# Binder variants against an (S)-ureidoglycine aminohydrolase cupin domain-containing protein

The target is an (S)-ureidoglycine aminohydrolase cupin domain-containing protein from Pseudomonadota.

Target sequence: MRYHSSQPADDSVVPIQQAAQREPSGTPPAHLLLTPAPVCRNFTDYRSVDGAFTCGTWDSTPYHRSAMFYHHYELMYLLDGSVTFIDEIGRTETFVRGDIFLVEQSAQCSWESREDVAKVYAIYRPA

Starting minibinder: NDEEDEEDEEDNRSRVVEASIREDGDYLYIYLTVQKPNGERLRLRFKFKRVGDNKFQLVEAVIR

Here is the predicted structure of the unmutated complex.
Amino acid sequence: MRYHSSQPADDSVVPIQQAAQREPSGTPPAHLLLTPAPVCRNFTDYRSVDGAFTCGTWDSTPYHRSAMFYHHYELMYLLDGSVTFIDEIGRTETFVRGDIFLVEQSAQCSWESREDVAKVYAIYRPA
Amino acid sequence: NDEEDEEDEEDNRSRVVEASIREDGDYLYIYLTVQKPNGERLRLRFKFKRVGDNKFQLVEAVIR
Repeated sequence: MRYHSSQPADDSVVPIQQAAQREPSGTPPAHLLLTPAPVCRNFTDYRSVDGAFTCGTWDSTPYHRSAMFYHHYELMYLLDGSVTFIDEIGRTETFVRGDIFLVEQSAQCSWESREDVAKVYAIYRPA
Repeated sequence: NDEEDEEDEEDNRSRVVEASIREDGDYLYIYLTVQKPNGERLRLRFKFKRVGDNKFQLVEAVIR
């Protein structure tokens, strides 16, 4: 077991020069899907040694999934499209191209996109 | 119930305490600050370069 956050790599600089091509990636769990499964694509640009931090880009065709429990923090910057989140008490938020938002750990919310969506994301997975 | 015990229950895990994204020219910067249970903070910056319409490429990651 390795703890990256305990390393002196606090000042680590990782130069990355590869072209980013998104590849087919996983889709929402089938039991959460309220519409046909989307085609999702992802490119993980960075992963910390311990796996706690990742960032990259992602896109998907439209889909609607029911509420999911987030076991991580996910900061999202929408590059295209729109998405509506509804939490367990019905609070509704729609985000569009250019919006920046954070889904916090322990959030329970649905996802509905009616058009293709693309985003930059950064994920933190607490231990 | 307004006391620290409820806050202490949530202190057993690291948390994101700051998160932001800023675009400056062809660059996109993502900032994260994580506070560990022992109070230490880990700060991350990801620098992306726009290389197409919806396409970014990470060019630097700094962890401090």

All structures and binding effects here are computed rather than measured, and may be mistaken.

## Mutant 1: asparagine 54 to isoleucine

The starting minibinder is the first template, the best design so far. Changing its loop residue asparagine 54 to isoleucine leaves predicted binding about the same. Both residues touch target Leu79 and hydrogen-bond through their backbone to target Arg22. Isoleucine also reaches target Ala118, apparently too small a gain to matter.

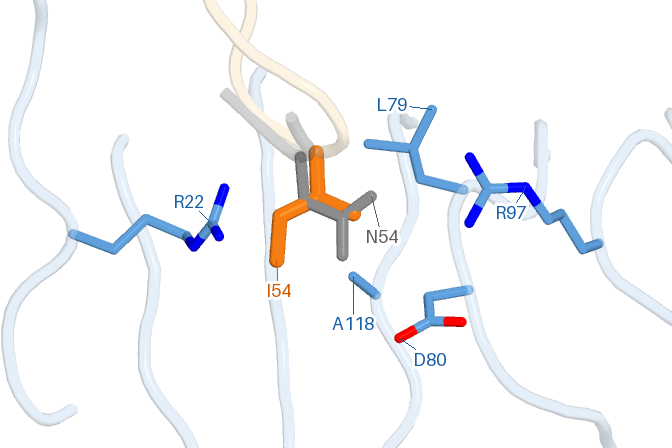
Asparagine 54 (old side chain, gray) to isoleucine (new, orange), with target Arg22, Leu79 and Ala118 in blue. The close-ups each come from a single predicted structure, whose polar contacts are dashed; the discussion ignores those that don't recur across predictions.

## Mutant 2: asparagine 54 to isoleucine, glutamine 57 to arginine

Pairing asparagine 54 to isoleucine with glutamine 57 to arginine, in strand 4, weakens the modelled interaction. Gln57 hydrogen-bonds to the backbone of target Gln17 and Gln18; arginine loses the Gln17 bond and adds contact with target Ala19. Elsewhere, binder Asp53 gains a salt bridge to target Arg97, while binder Leu42 leaves target Phe53. Since Ile54 alone is neutral, the arginine is the likely cause.

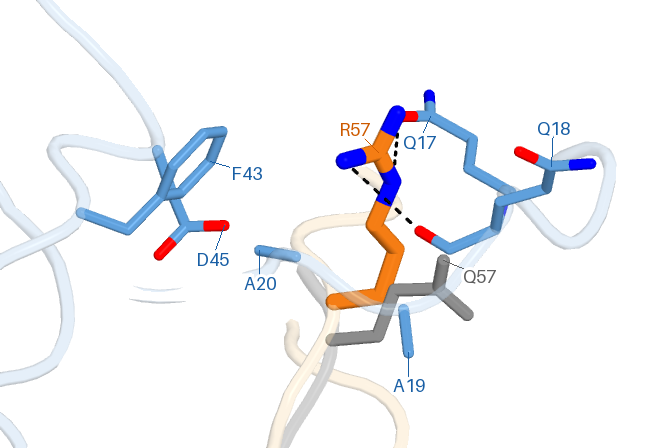
Glutamine 57 to arginine, beside target Gln17, Gln18 and Ala19.

## Mutant 3: arginine 13 to glutamate

Mutating arginine 13 to glutamate makes no appreciable difference in silico. This loop arginine only grazes target Gln105, Pro126 and Ala127, whereas glutamate hydrogen-bonds to Gln105. A peripheral bond must compete with water, which may explain the lack of benefit.

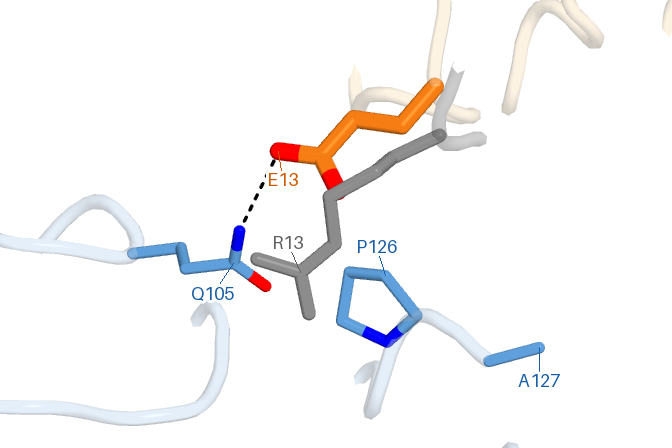
Arginine 13 to glutamate, near target Gln105, Pro126 and Ala127.

## Mutant 4: phenylalanine 48 to tyrosine

With phenylalanine 48 changed to tyrosine in strand 3, the binder is predicted to bind more tightly. The ring still rests against target Asp45, Cys55 and Val120, and the residue now hydrogen-bonds to Asp45 and the backbone of target Gly56. The added hydroxyl appears to find polar partners without sacrificing packing. This mutant becomes the template.

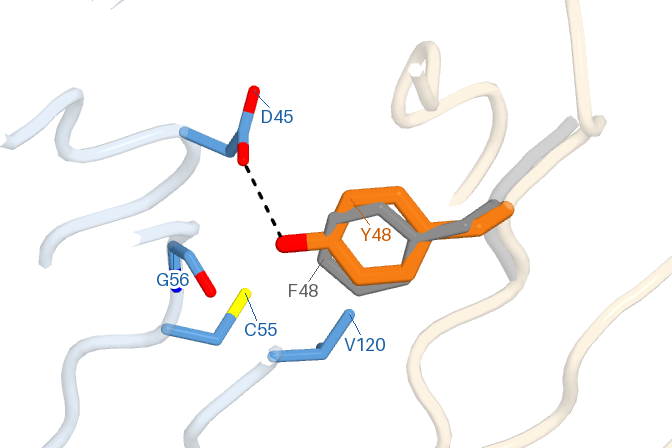
Phenylalanine 48 to tyrosine, among target Asp45, Cys55, Gly56 and Val120.

## Mutant 5: isoleucine 21 to leucine

The modelled interaction gets much weaker on changing isoleucine 21 to leucine in strand 1. Isoleucine contacts target Leu75, Tyr77 and Ile100; leucine loses Leu75, and the binder shifts on the target. These side chains are equal in size but branch differently, so this hydrophobic patch seems to select for shape.

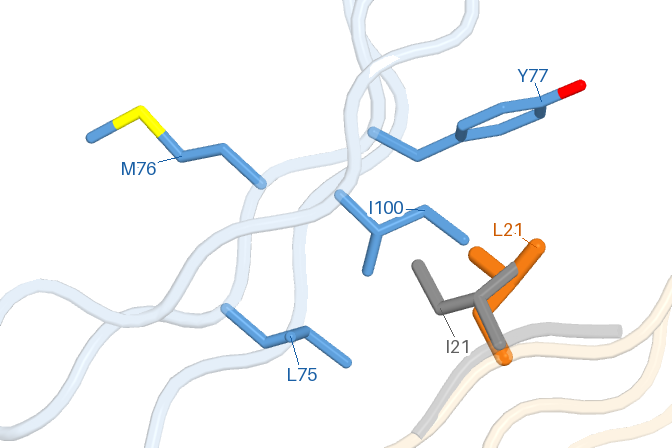
Isoleucine 21 to leucine, with target Leu75, Tyr77 and Ile100.

## Mutant 6: glutamate 23 to phenylalanine

Glutamate 23 to phenylalanine, also in strand 1, underperforms by a wide margin in silico. A hydrogen bond to target Tyr77 gives way to packing against Tyr77 and Ile100, and binder Leu28 loses contact with target Val120. The new hydrophobic contact probably cannot repay the lost bond and the disturbed packing nearby.

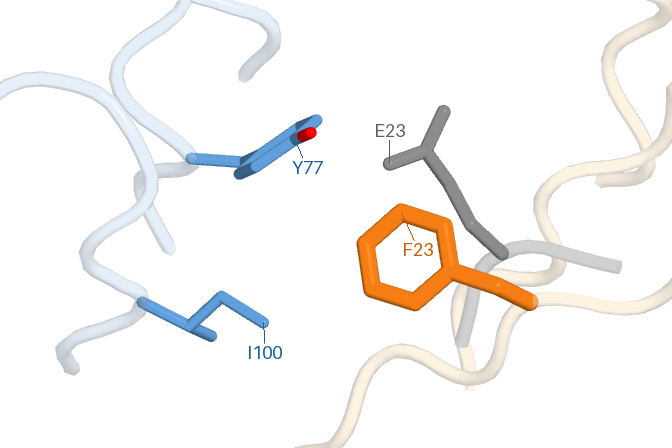
Glutamate 23 to phenylalanine, beside target Tyr77 and Ile100.

## Mutant 7: asparagine 54 to isoleucine

On the template carrying Tyr48, asparagine 54 to isoleucine again leaves predicted affinity essentially unchanged. Here asparagine contacts only target Leu79, and isoleucine adds target Ala118 and a backbone hydrogen bond to target Arg22. Binder Leu58, however, loses touch with target Cys55. The template keeps Asn54.

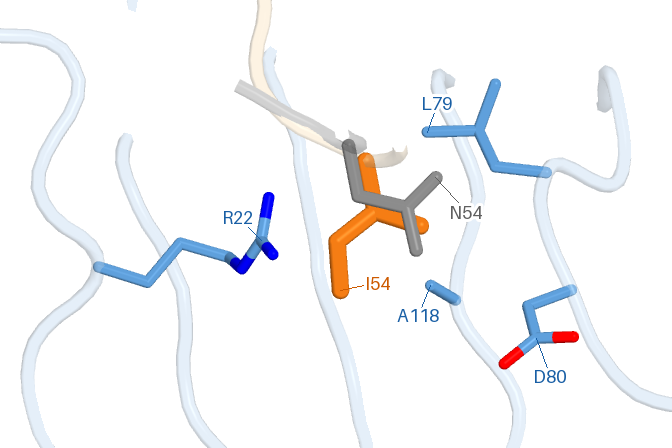
Asparagine 54 to isoleucine, with target Arg22, Leu79, Asp80 and Ala118.

## Mutant 8: arginine 13 to methionine

Arginine 13 to methionine performs on a par with the template in silico. Methionine merely brushes target Pro126 and Ala127, and arginine's faint contact with target Gln105 disappears. Positive, negative and uncharged side chains fare alike here, suggesting that this loop position contributes little.

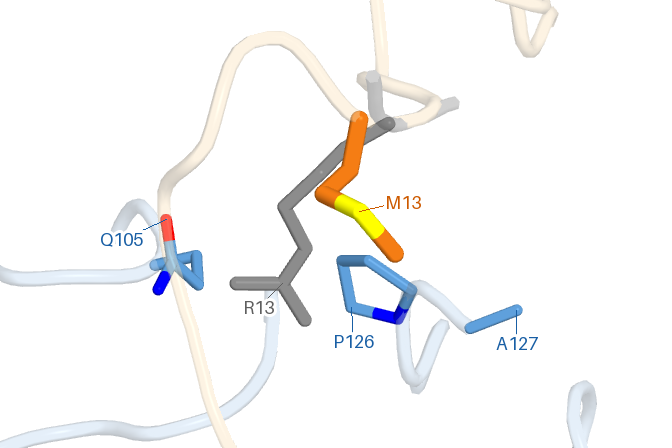
Arginine 13 to methionine, near target Gln105, Pro126 and Ala127.

## Mutant 9: valine 51 to leucine, asparagine 54 to isoleucine

Together, valine 51 to leucine and asparagine 54 to isoleucine strengthen the modelled interaction. In strand 3, Val51 has no lasting target contact, while leucine just reaches target Ala19. Ile54 keeps target Leu79 and again adds Ala118 and the backbone bond to Arg22.

Comparison with mutant 7 suggests that Leu51 matters, either by itself or in combination with Ile54, although its light contact hardly explains the gain. Both mutations enter the template.

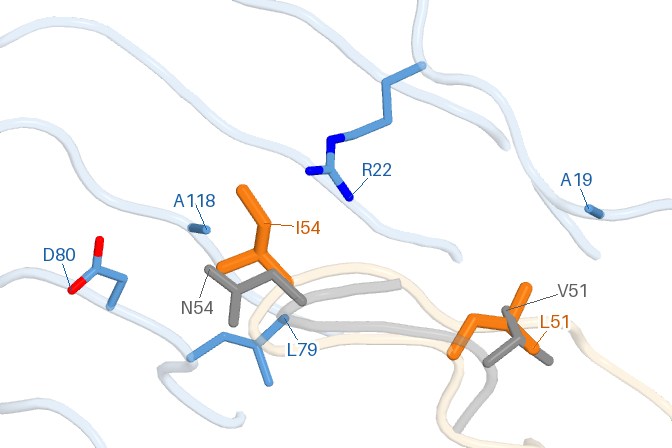
Valine 51 to leucine and asparagine 54 to isoleucine, with target Ala19, Arg22, Leu79 and Ala118.

## Mutant 10: leucine 58 to aspartate

Changing leucine 58 to aspartate in strand 4 gives a binder predicted to bind far more weakly. Leucine lies against target Asp45, Tyr46 and Cys55. The mutant cannot be placed reliably on the target, so its contacts are unknown. Plausibly, aspartate both removes hydrophobic packing and brings a negative charge close to that of Asp45.

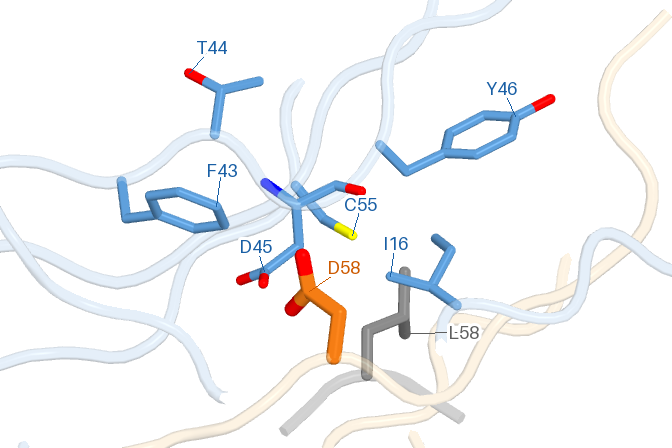
Leucine 58 to aspartate, overlaid on the template's pose, with target Asp45, Tyr46 and Cys55.

## Mutant 11: lysine 49 to leucine

Predicted binding holds steady when lysine 49 is mutated to leucine. Neither residue makes a persistent contact with the target. Neighboring side chains in a strand usually point in opposite directions, so position 49 probably faces away from the surface that binder Tyr48 engages.

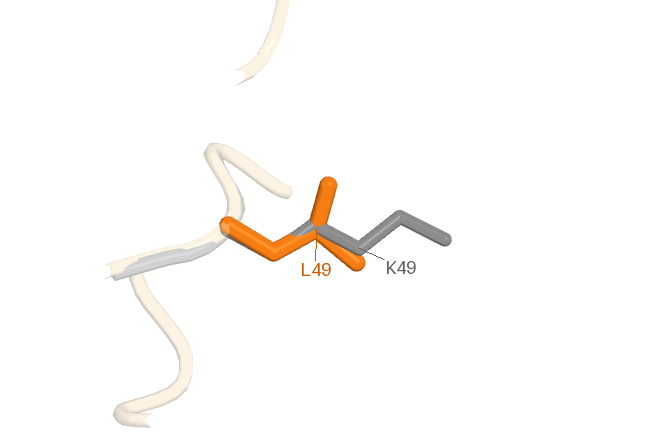
Lysine 49 to leucine, with no target residue near enough to draw.

## Mutant 12: aspartate 24 to glutamate

Aspartate 24 to glutamate, in strand 1, leaves the modelled interaction much as it was. The mutation keeps the charge and lengthens the side chain by a methylene group, but neither version engages the target consistently.

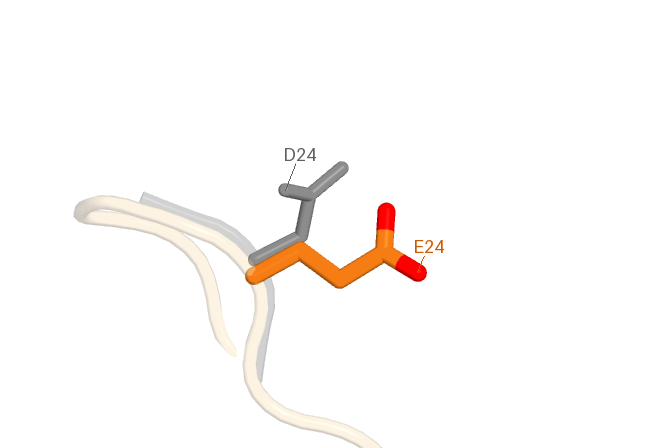
Aspartate 24 to glutamate, with no target residue within drawing range.

## Mutant 13: arginine 13 to leucine, isoleucine 21 to phenylalanine

The combination of arginine 13 to leucine and isoleucine 21 to phenylalanine greatly underperforms in silico. In the template, Arg13 skims target Gln105 and Ala127, while Ile21 sits against target Leu75, Tyr77 and Ile100. No dependable bound arrangement emerges for the mutant. Neither mutation is tested alone, but the tolerance of position 13 and the sensitivity of position 21 cast suspicion on the bulky phenylalanine.

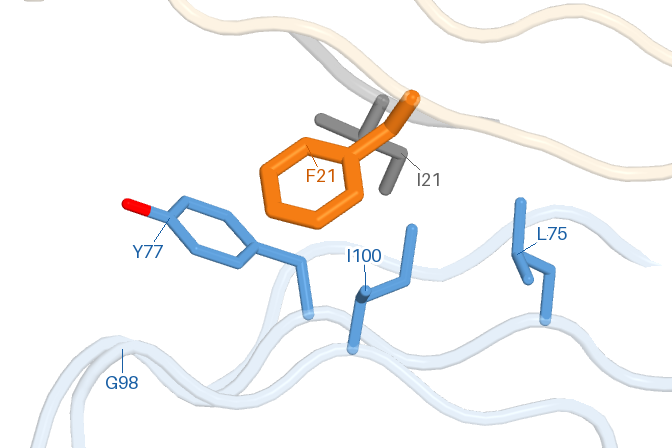
Isoleucine 21 to phenylalanine, with target Leu75, Tyr77, Gly98 and Ile100.

## Mutant 14: valine 34 to isoleucine

With valine 34 changed to isoleucine in strand 2, the binder is expected to bind about as tightly as before. Both side chains contact target Phe53 and Tyr124. There seems to be room for an extra carbon beside these rings, but no reward for it, and Val34 stays.

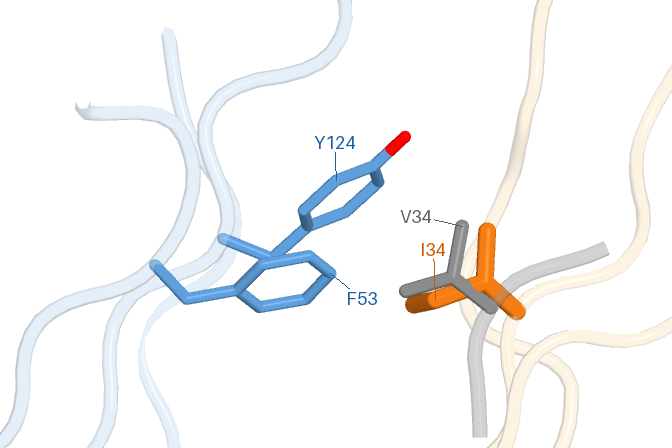
Valine 34 to isoleucine, beside target Phe53 and Tyr124.

## Mutant 15: leucine 44 to alanine

Leucine 44 to alanine, in strand 3, outperforms the template in silico. Alanine retains leucine's contact with target Phe53, and binder Leu32 gains packing against target Phe53, Leu75 and Ala122. A smaller side chain may therefore help indirectly, by letting a neighboring strand settle against the target. Ala44 is carried forward in the new template.

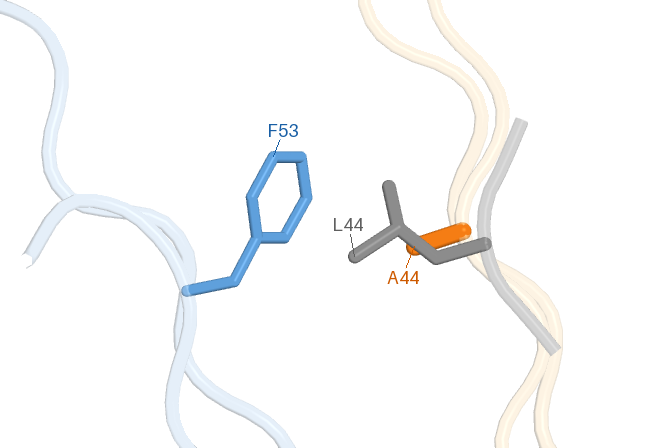
Leucine 44 to alanine, next to target Phe53.

## Mutant 16: tyrosine 48 to glutamine

Predicted binding becomes far weaker on mutating tyrosine 48 to glutamine. Tyrosine combines packing against target Asp45, Cys55 and Val120 with hydrogen bonds to Asp45 and the Gly56 backbone. The mutant's placement is too uncertain to assign contacts. Glutamine can also form hydrogen bonds, yet phenylalanine serves here without them, which suggests that the aromatic ring is the main requirement.

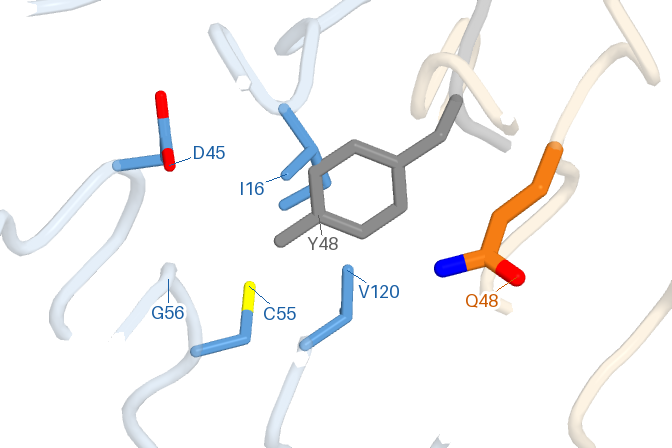
Tyrosine 48 to glutamine, among target Asp45, Cys55, Gly56 and Val120.

## Mutant 17: valine 34 to tryptophan

Valine 34 to tryptophan sharply weakens the modelled interaction. Tryptophan still touches target Phe53 and Tyr124, and binder Ser14 gains a hydrogen bond to Tyr124. However, binder Leu32 and Phe46 both lose target Ala122, and binder Leu42 loses target Phe53. Where isoleucine fits, the much larger indole probably props the surfaces apart.

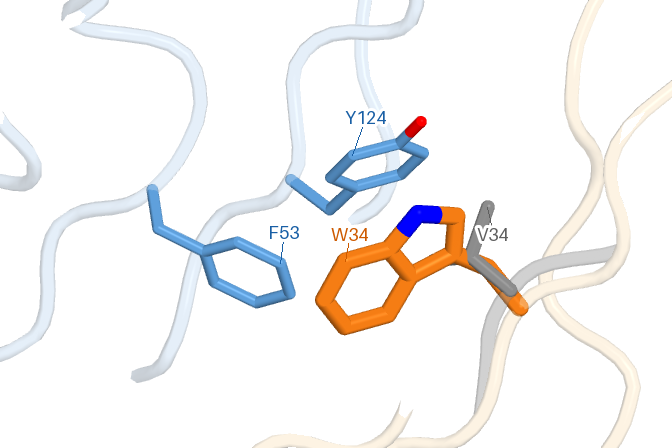
Valine 34 to tryptophan, beside target Phe53 and Tyr124.

## What the target wants from a binder

The best design overall is mutant 15, predicted to bind far more tightly than the starting minibinder. It carries leucine 44 to alanine, phenylalanine 48 to tyrosine, valine 51 to leucine and asparagine 54 to isoleucine.

Final sequence: NDEEDEEDEEDNRSRVVEASIREDGDYLYIYLTVQKPNGERLRARFKYKRLGDIKFQLVEAVIR

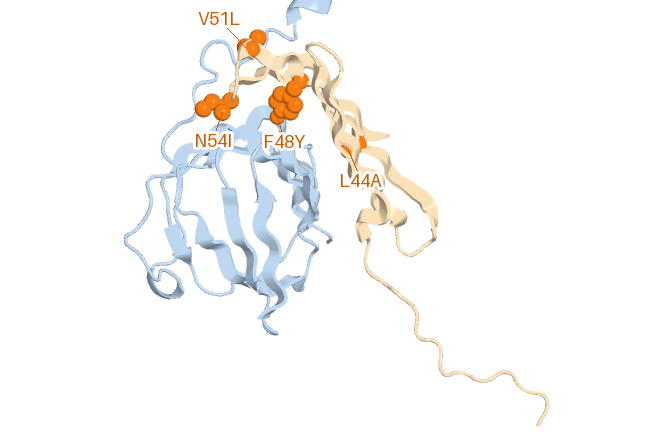
The final complex, with the target pale blue, the binder pale orange and side chains that differ from the start as orange spheres.

The predictions favor a largely hydrophobic face laid across the target's strands, with a few well-placed polar groups. At binder position 48 they prefer an aromatic ring, especially tyrosine with its bonds to target Asp45 and Gly56. Beside it, nonpolar Leu58 covers target Asp45, Tyr46 and Cys55. Around target Tyr77, they favor beta-branched isoleucine at binder position 21 and hydrogen-bonding glutamate at 23.

Near target Phe53, modest size is preferred: alanine at binder position 44 and valine or isoleucine at 34, apparently leaving binder Leu32 and Phe46 free to pack. Binder Leu51 and Ile54 are favored as a pair, while the single mutations at positions 13, 24 and 49 make little difference.

The predictions argue against altered branching at binder position 21, bulky rings at 23 and 34 (and probably 21), loss of the ring at 48, and a negative charge at 58.